The binder covered a surface of the bacterial L-amino acid N-acyltransferase YncA that ran from a glycine-rich loop, across strands flanked by aromatic side chains, to a helix bearing several acidic residues.

Target sequence: MHISHYQAADLREVLDVFDSNVPEHFAESERADFEEFLGAFADHYLVGREEGKVVACGGFAPHRTEPGTWTLCWGMVAAGHHRRGLGARLLRHRLDAIAATGPAAVLLATSQHSAGFFERFGFVTENVVPDGFAPGIDQYDMRLRL

Starting minibinder, 75 residues: DDDDDAGDRFGSPKSRPSAYRAVRRNRERIRAVAGDDAELFKELVQALYGVPPDLSDEEADREFERIARELLAAR

Predicted structure:
Amino acid sequence: MHISHYQAADLREVLDVFDSNVPEHFAESERADFEEFLGAFADHYLVGREEGKVVACGGFAPHRTEPGTWTLCWGMVAAGHHRRGLGARLLRHRLDAIAATGPAAVLLATSQHSAGFFERFGFVTENVVPDGFAPGIDQYDMRLRL
Amino acid sequence: DDDDDAGDRFGSPKSRPSAYRAVRRNRERIRAVAGDDAELFKELVQALYGVPPDLSDEEADREFERIARELLAAR
């Protein structure tokens, strides 16, 4: 998998990755939120490619108010490519980039389906909101100190 | 729930609840104001995400209107 910066020309392929994870990991109602994010906050957004096709994407952004705190942003893997370690490779890339800025805290929000994955990287659940993203998709707020 | 697919979202709801609602509530207006101007779209959304997290929906909508007027006037 080759990792590079997201460009506006990648929008369709990145939305295809999002759509492949509906409804299990994302709700259709979150699609517009993701499109708005891509238009406004994609400065550190990454795409992973295999054979010229986007198969994973995800990024990070600084926390609005807490210096040294970062938020992971819209990380996902195309449904046909799950369980191949692609999510782990992209997450490591994002965490290494954050760590290079100095001592840091990393926040994320994820579903019940992915919380176990992030726990294996040392993230700790701080809060759970049932149906927080959509009916049937709970919100897990998680934190890691680098 | 054991996939390595990394399904994370943008931001903490605790840090941005009013901004999140304000963007969702004003989605059509943001598109109408920005039109085809990608830079204006970016500025509108970023500024709205900068509003205080504890605003009421009505207060956040007033901030959107103020921000939109200022950005349009500067063009």
């Amino acid at each position: 998998m080759h990792i590079s910066h997201y460009q506006a020309a990648d929008l369709r392929e990145v939305l295809d990755v999002f759509d492949s994870n509906v409804p299990e990991h994302f709700a259709e109602s979150e699609r517009a939120d993701f499109e708005e994010f891509l238009g406004a906050f994609a400065d550190h957004y990454l795409v992973g490619r295999e054979e010229g096709k986007v198969v994973a994407c995800g990024g990070f952004a600084p926390h609005r108010t807490e210096p040294g705190t970062w938020t992971l942003c819209w990380g996902m893997v195309a449904a046909g490519h799950h369980r191949r370690g692609l999510g782990a490779r992209l997450l490591r890339h994002r965490l290494d980039a954050i760590a290079a800025t100095g001592p840091a805290a990393v926040l994320l929000a994820t579903s019940q389906h992915s919380a176990g994955f992030f726990e294996r990287f040392g993230f700790v659940t701080e809060n759970v909101v049932p149906d927080g993203f959509a009916p049937g998709i709970d919100q897990y707020d998680m934190r890691l100190r680098l | 729930d054991d996939d390595d697919d990394a399904g994370d979202r943008f931001g903490s709801p605790k840090s941005r609840p009013s901004a999140y609602r304000a963007v969702r509530r004003n989605r059509e207006r943001i598109r109408a104001v920005a039109g085809d101007d990608a830079e204006l779209f970016k500025e509108l959304v970023q500024a709205l995400y900068g509003v205080p997290p504890d605003l009421s929906d009505e207060e956040a909508d007033r901030e959107f209107e103020r921000i939109a007027r200022e950005l349009l006037a500067a063009r």

The binder's N-terminal loop lay along the target's loops and strands, with Asp8 paired to target Arg94, Arg9 paired to target Glu30, and Phe10 among aromatic rings. Its first two helices rested against the acidic helix. All structures and outcomes here were computed, and none was confirmed by experiment. Each mutant was made from the current lead, initially the starting design, and residues belong to the binder unless marked as the target's.

## Mutant 1

Arg16Leu + Arg24Glu + Tyr49Ile was predicted to be a far weaker binder than the current lead. It could not be placed reliably, so only the old contacts offered clues. In the helices, Arg24 had formed a salt bridge with target Asp33, which glutamate would probably repel, and Tyr49 had leaned on target Phe41.

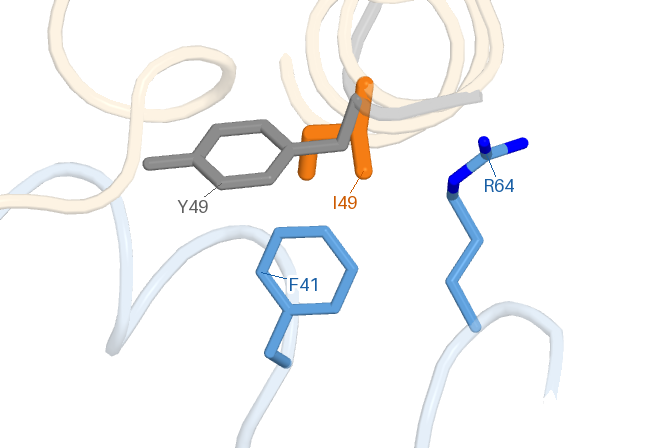
Tyr49Ile overlaid on the earlier pose near target Phe41 and Arg64, with the old side chain gray, the new one orange and target residues blue. Only one of the repeated predictions is pictured each time, with dashes for its possible hydrogen bonds; the description keeps to bonds found in a majority of the models.

## Mutant 2

Phe10Met + Pro13His + Tyr20His roughly tied with the current lead in predicted binding. Met10 still touched target Phe37 and Cys73 but lost target Phe41 and Trp74. Further along the loop, His13 gained hydrogen bonds to target His63 and Glu66, while His20 made no lasting contact. Gains and losses may have cancelled, and the lead was unchanged.

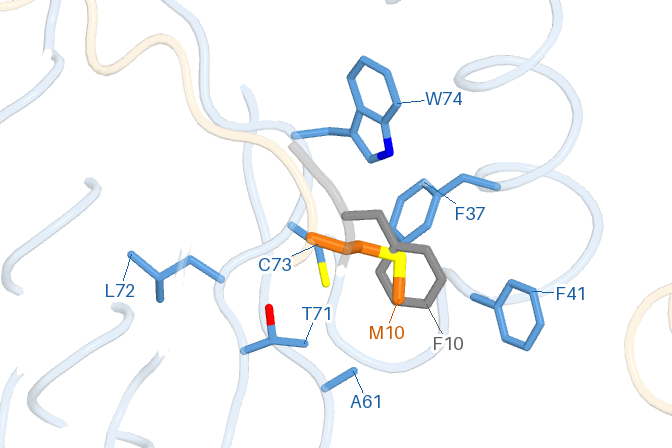
Phe10Met among target Phe37, Phe41, Cys73 and Trp74.

## Mutant 3

With Ser15Arg + Phe41Leu + Gln46Phe, modelled binding worsened sharply, and no dependable complex emerged. Ser15 had been peripheral, but in the second helix Phe41 had covered target Glu36 and Gly39, and Gln46 had hydrogen-bonded to the backbone of target Ala40. A phenylalanine side chain cannot make that bond, which may have contributed.

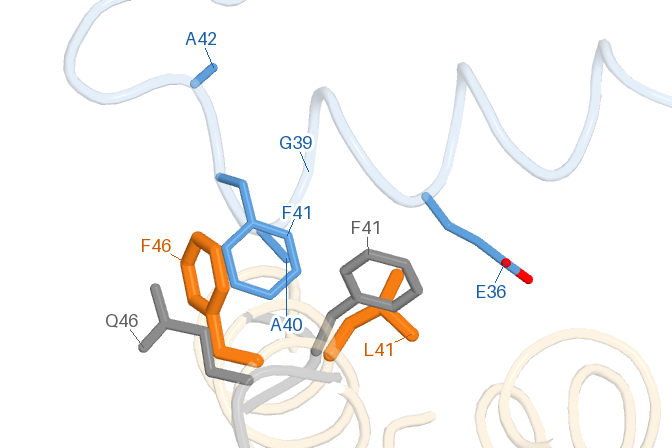
Gln46Phe and Phe41Leu overlaid on the earlier pose beside target Glu36, Gly39, Ala40 and Phe41.

## Mutant 4

For predicted binding, Asp4Glu + Tyr20Trp + Pro52Asp was beneficial, and this mutant became the current lead. In the first helix, Tyr20 had only grazed target Asp33. Trp20 lay against target Asp33, Glu36, Phe37 and Phe41 and hydrogen-bonded to that glutamate. Glu4 kept fewer contacts than Asp4, and Asp52 had no steady partner, so the larger ring was a plausible source of the gain, though never tested alone.

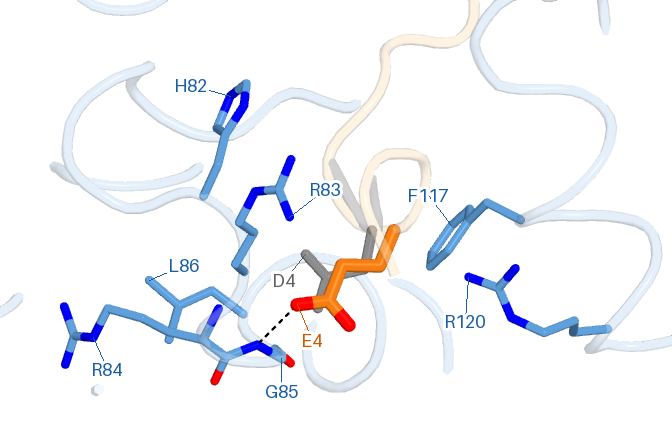
Asp4Glu near target Arg83, Gly85 and Phe117.

## Mutant 5

The binder received Asp5His + Ser12His + Lys42Tyr, and the computed outcome was a steep decline. Asp5 had hydrogen-bonded to the backbone of target Arg83 and Gly87, Lys42 had rested on target Ala40, and Ser12 had been free. Without a trustworthy new pose, the cause remained unclear.

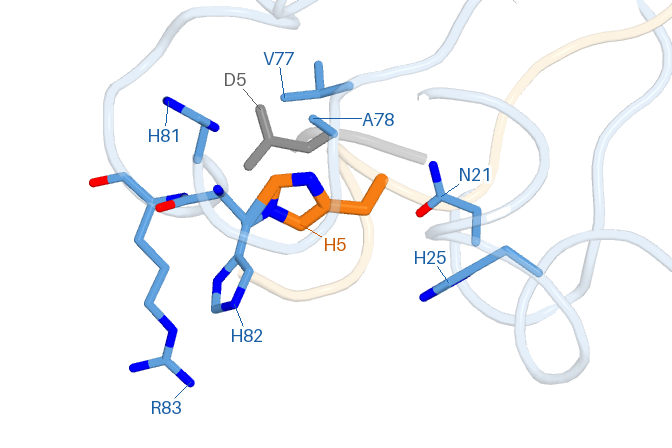
Asp5His near target Val77, His82 and Arg83.

## Mutant 6

Built from the current lead, Arg16Glu + Arg24Tyr was expected to bind far more weakly. Its placement was uncertain, but the two arginines had formed salt bridges with target Asp141 and Asp33, respectively. Removing both positive charges and adding a negative one probably suited this acidic surface poorly.

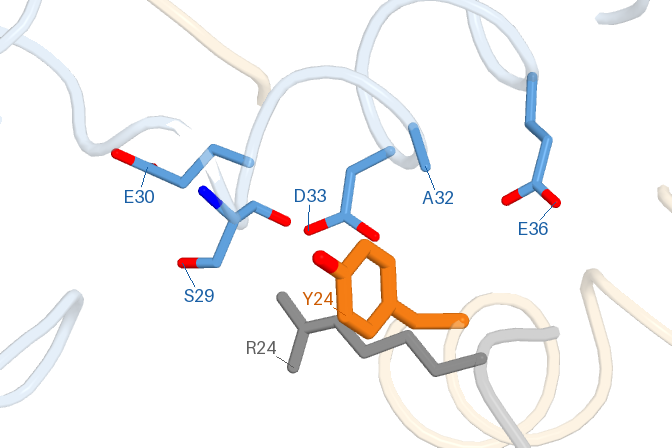
Arg24Tyr overlaid on the earlier pose near target Glu30, Asp33 and Glu36.

## Mutant 7

Asp5Leu + Ala19Pro had the predicted advantage over the current lead and replaced it. Leu5 only brushed the target around Met76, and Pro19, like the alanine, scarcely reached target Arg64. Nearby, however, the backbones of Ala6 and Gly7 gained hydrogen bonds to target Ser114 and Gly75, respectively. The benefit may have been indirect, through a better-seated loop.

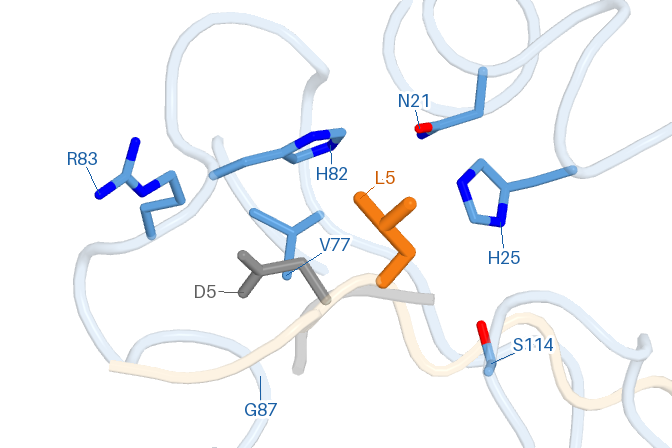
Asp5Leu near target Val77, His82 and Ser114.

## Mutant 8

With Phe10Lys + Val45Thr, computed binding worsened. Lys10 reached target Phe37, Thr71 and Cys73 but lost target Phe41 and Trp74, while Thr45 kept valine's contact with target Ala40. Methionine had lost the same rings in a mutant that tied, so placing a charge in this hydrophobic pocket was perhaps the greater problem.

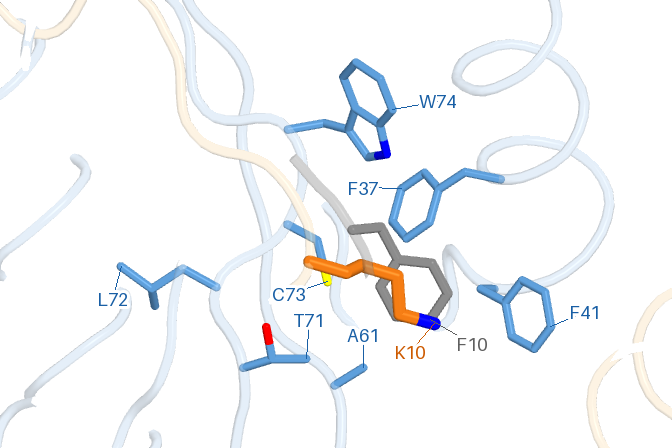
Phe10Lys among target Phe37, Phe41, Thr71, Cys73 and Trp74.

## Mutant 9

Gly7Thr + Arg16Asn + Val23Thr was detrimental to predicted binding. Thr7 added contacts with target His25, Phe26 and Ser114. However, Asn16 gave up the salt bridge to target Asp141, and Thr23 in the first helix retained little of valine's contact with target Glu36. These losses may have outweighed the additions.

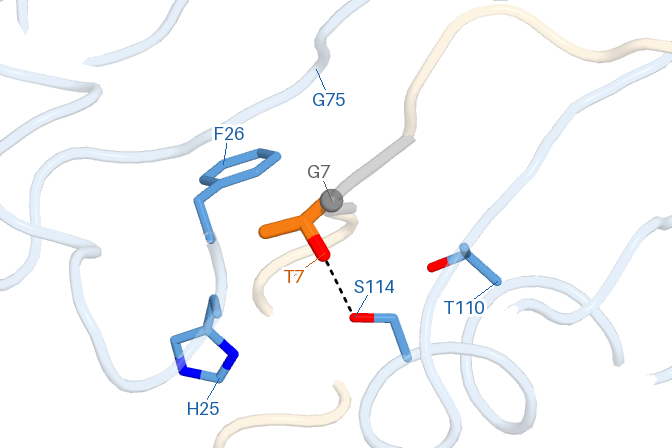
Gly7Thr beside target His25, Phe26, Thr110 and Ser114.

## Mutant 10

The substitutions Arg9Glu + Pro13Phe + Pro19Gly brought a large decline in modelled binding. The binder shifted, and none of the new residues held a steady contact. Arg9 had lain against target Phe26, Trp74 and Phe133 while pairing with target Glu30, so reversing its charge was a likely cause. Losing both prolines may also have loosened the loop.

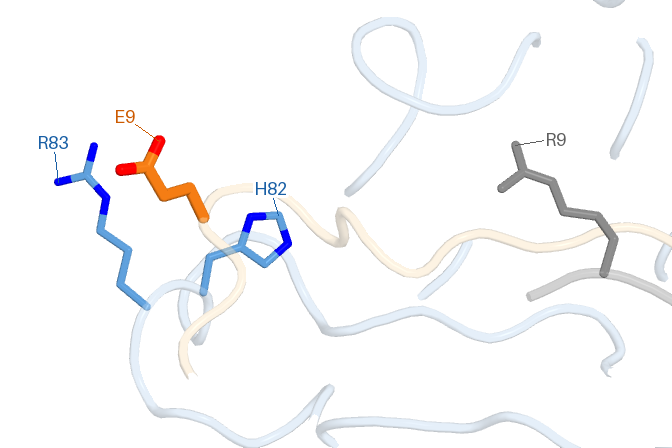
Arg9Glu with the old binder overlaid on the new pose, near target His82 and Arg83.

## Mutant 11

Leu5Ser + Gly7Ile + Pro53Leu was predicted to bind about as well as the current lead, which was retained. Ser5 hydrogen-bonded to target His113 and Ser114, and Ile7 fitted against target Asn21, His25, Phe26 and Met76, while Leu53 stayed clear. Backbone hydrogen bonds from positions 6, 7 and 50 were lost, perhaps offsetting the new contacts.

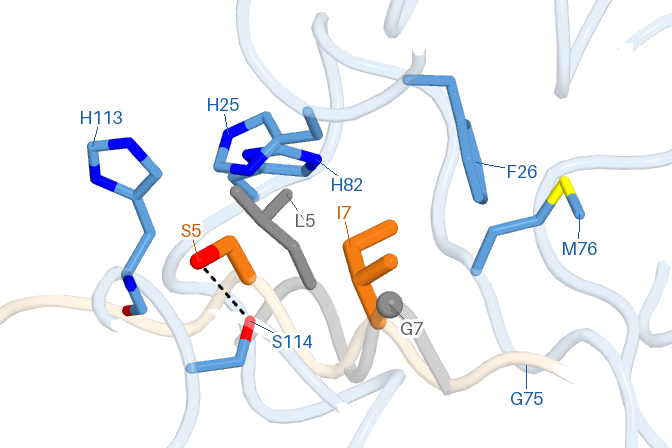
Gly7Ile and Leu5Ser near target His25, Phe26, Met76, His113 and Ser114.

## Mutant 12

Between Glu4Leu + Arg27Asn + Lys42Tyr and the current lead, the prediction strongly favored the lead. The mutant found no convincing position. Glu4 had touched target His82, Arg27 had paired with target Asp33 and Glu36, and Lys42 with target Asp43. Neutral replacements could not supply those salt bridges, which probably weakened the hold on the acidic helix.

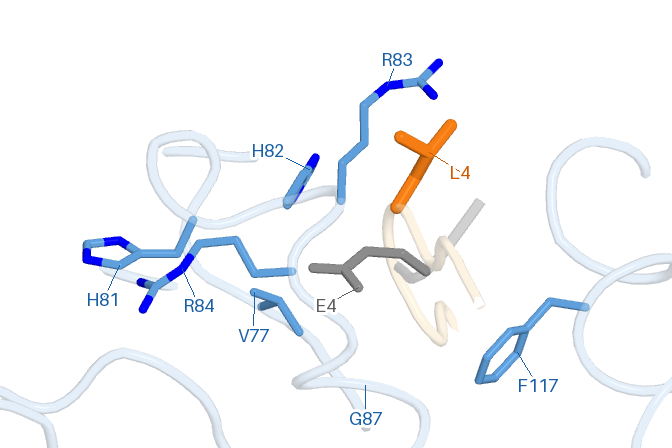
Glu4Leu near target His82, Arg83 and Phe117.

## Mutant 13

With Leu5Ile + Arg9Glu + Arg16Glu, predicted binding worsened. Ile5 gained contacts that included target Phe117 and Phe118. Glu9, though, sat close to the like charges of target Glu30 and Asp33, and Glu16 no longer engaged target Asp141. The extra packing apparently could not compensate for the mismatched charges.

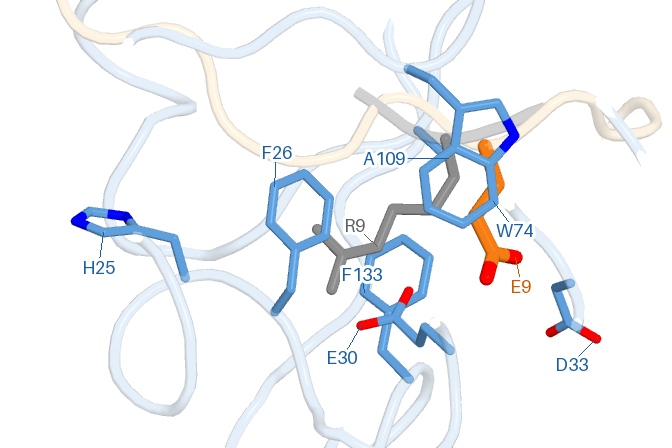
Arg9Glu near target Phe26, Glu30, Asp33 and Trp74.

## Mutant 14

Asp3Ser + Glu4Asp + Ala22Pro was beneficial for computed binding and became the current lead. The restored Asp4 hydrogen-bonded to the backbone of target Arg83, Gly85, Leu86 and Gly87, suggesting that the shorter side chain positioned its carboxylate well against the glycine-rich loop. Ser3 made only glancing contact and Pro22 none that lasted, although either could have helped indirectly.

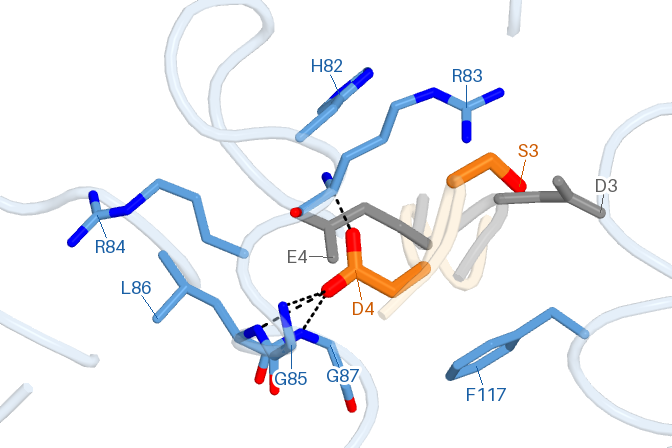
Glu4Asp and Asp3Ser beside target Arg83, Gly85, Leu86 and Gly87.

## Mutant 15

The binder received Asp4Asn + Phe10Trp + Lys42Arg, and the predicted outcome was a decline. Asn4 lost the aspartate's hydrogen bonds, Trp10 lost target Ala61, Thr71 and Trp74, and Arg42 lost the salt bridge to target Asp43. Each substitution looked conservative, yet any of them could have accounted for the drop.

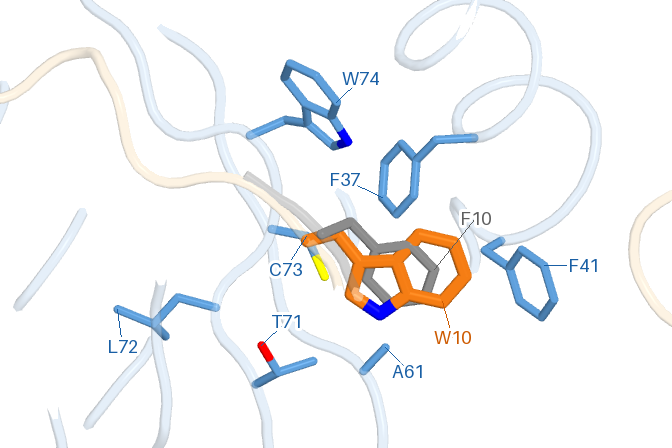
Phe10Trp among target Phe37, Phe41, Cys73 and Trp74.

## Mutant 16

Phe10His + Phe41Leu + Lys42Arg was modelled as a far weaker binder than the current lead. The more polar His10 kept only target Phe37 and Cys73, Leu41 lost touch with target Glu36 and Gly39, and Arg42 again missed target Asp43. Weakening the loop and the second helix together may explain the size of the loss.

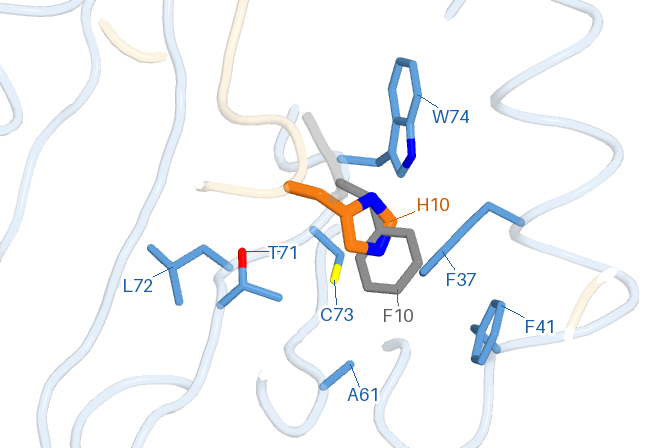
Phe10His among target Phe37, Phe41, Cys73 and Trp74.

## Mutant 17

Against Ala6Ser + Arg9His + Val45Phe, the current lead held a large predicted advantage. Ser6 traded backbone hydrogen bonds to target Thr110 and Ser114 for contact with target Phe117 and Phe118. His9 hydrogen-bonded to target Glu30 but lost the salt bridge and the contacts with target His25 and Trp74. Phe45 reached target Glu36, while Trp20 lost its hydrogen bond to that residue, possibly through crowding.

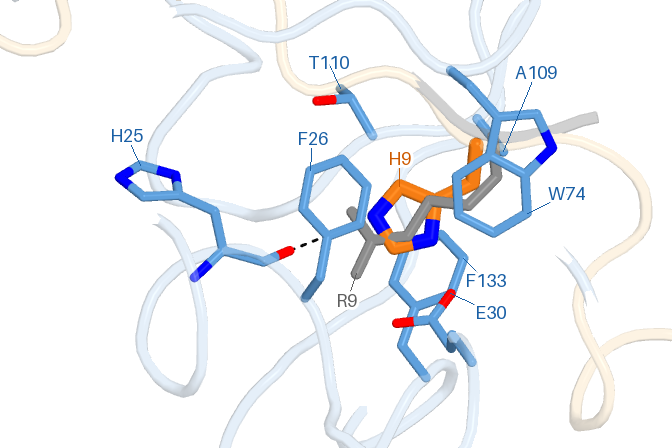
Arg9His near target His25, Phe26, Glu30 and Trp74.

## What the predictions favor

Mutant 14 was the best design overall and was predicted to bind far better than the start. It carried Asp3Ser + Asp5Leu + Ala19Pro + Tyr20Trp + Ala22Pro + Pro52Asp, with position 4 returned to aspartate.

Final sequence: DDSDLAGDRFGSPKSRPSPWRPVRRNRERIRAVAGDDAELFKELVQALYGVDPDLSDEEADREFERIARELLAAR

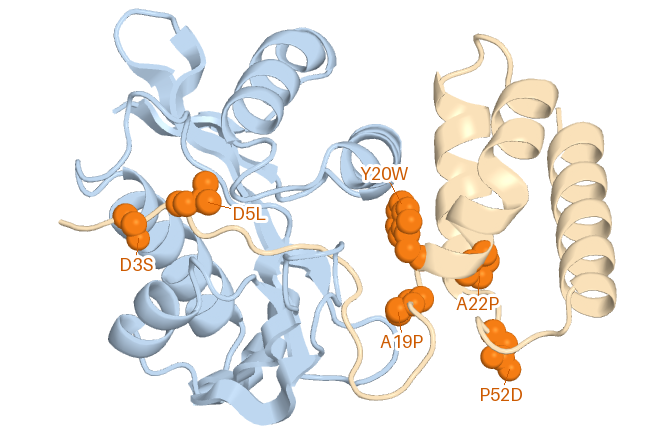
The final complex, with the target pale blue, the binder pale orange and side chains that differ from the start as orange spheres.

Because substitutions always came in groups, preferences at single positions are inferences. In the loop, the predictions favor aspartate at 4 against the target's backbone, arginine at 9 beside target Glu30, and phenylalanine at 10 in the aromatic pocket, where methionine appeared tolerable. Asp8 was closely engaged but never varied. Positions 5 and 7 seemed more permissive, accepting leucine with glycine or serine with isoleucine.

Along the helices, the predictions favor tryptophan at 20, positive charges from Arg24, Arg27 and Lys42 facing the target's acids, and packing from Phe41, Val45, Gln46 and Tyr49. They argue against acidic residues at 9, 16 or 24, against charged, polar or larger side chains at 10, and against trading salt bridges or backbone hydrogen bonds for extra bulk.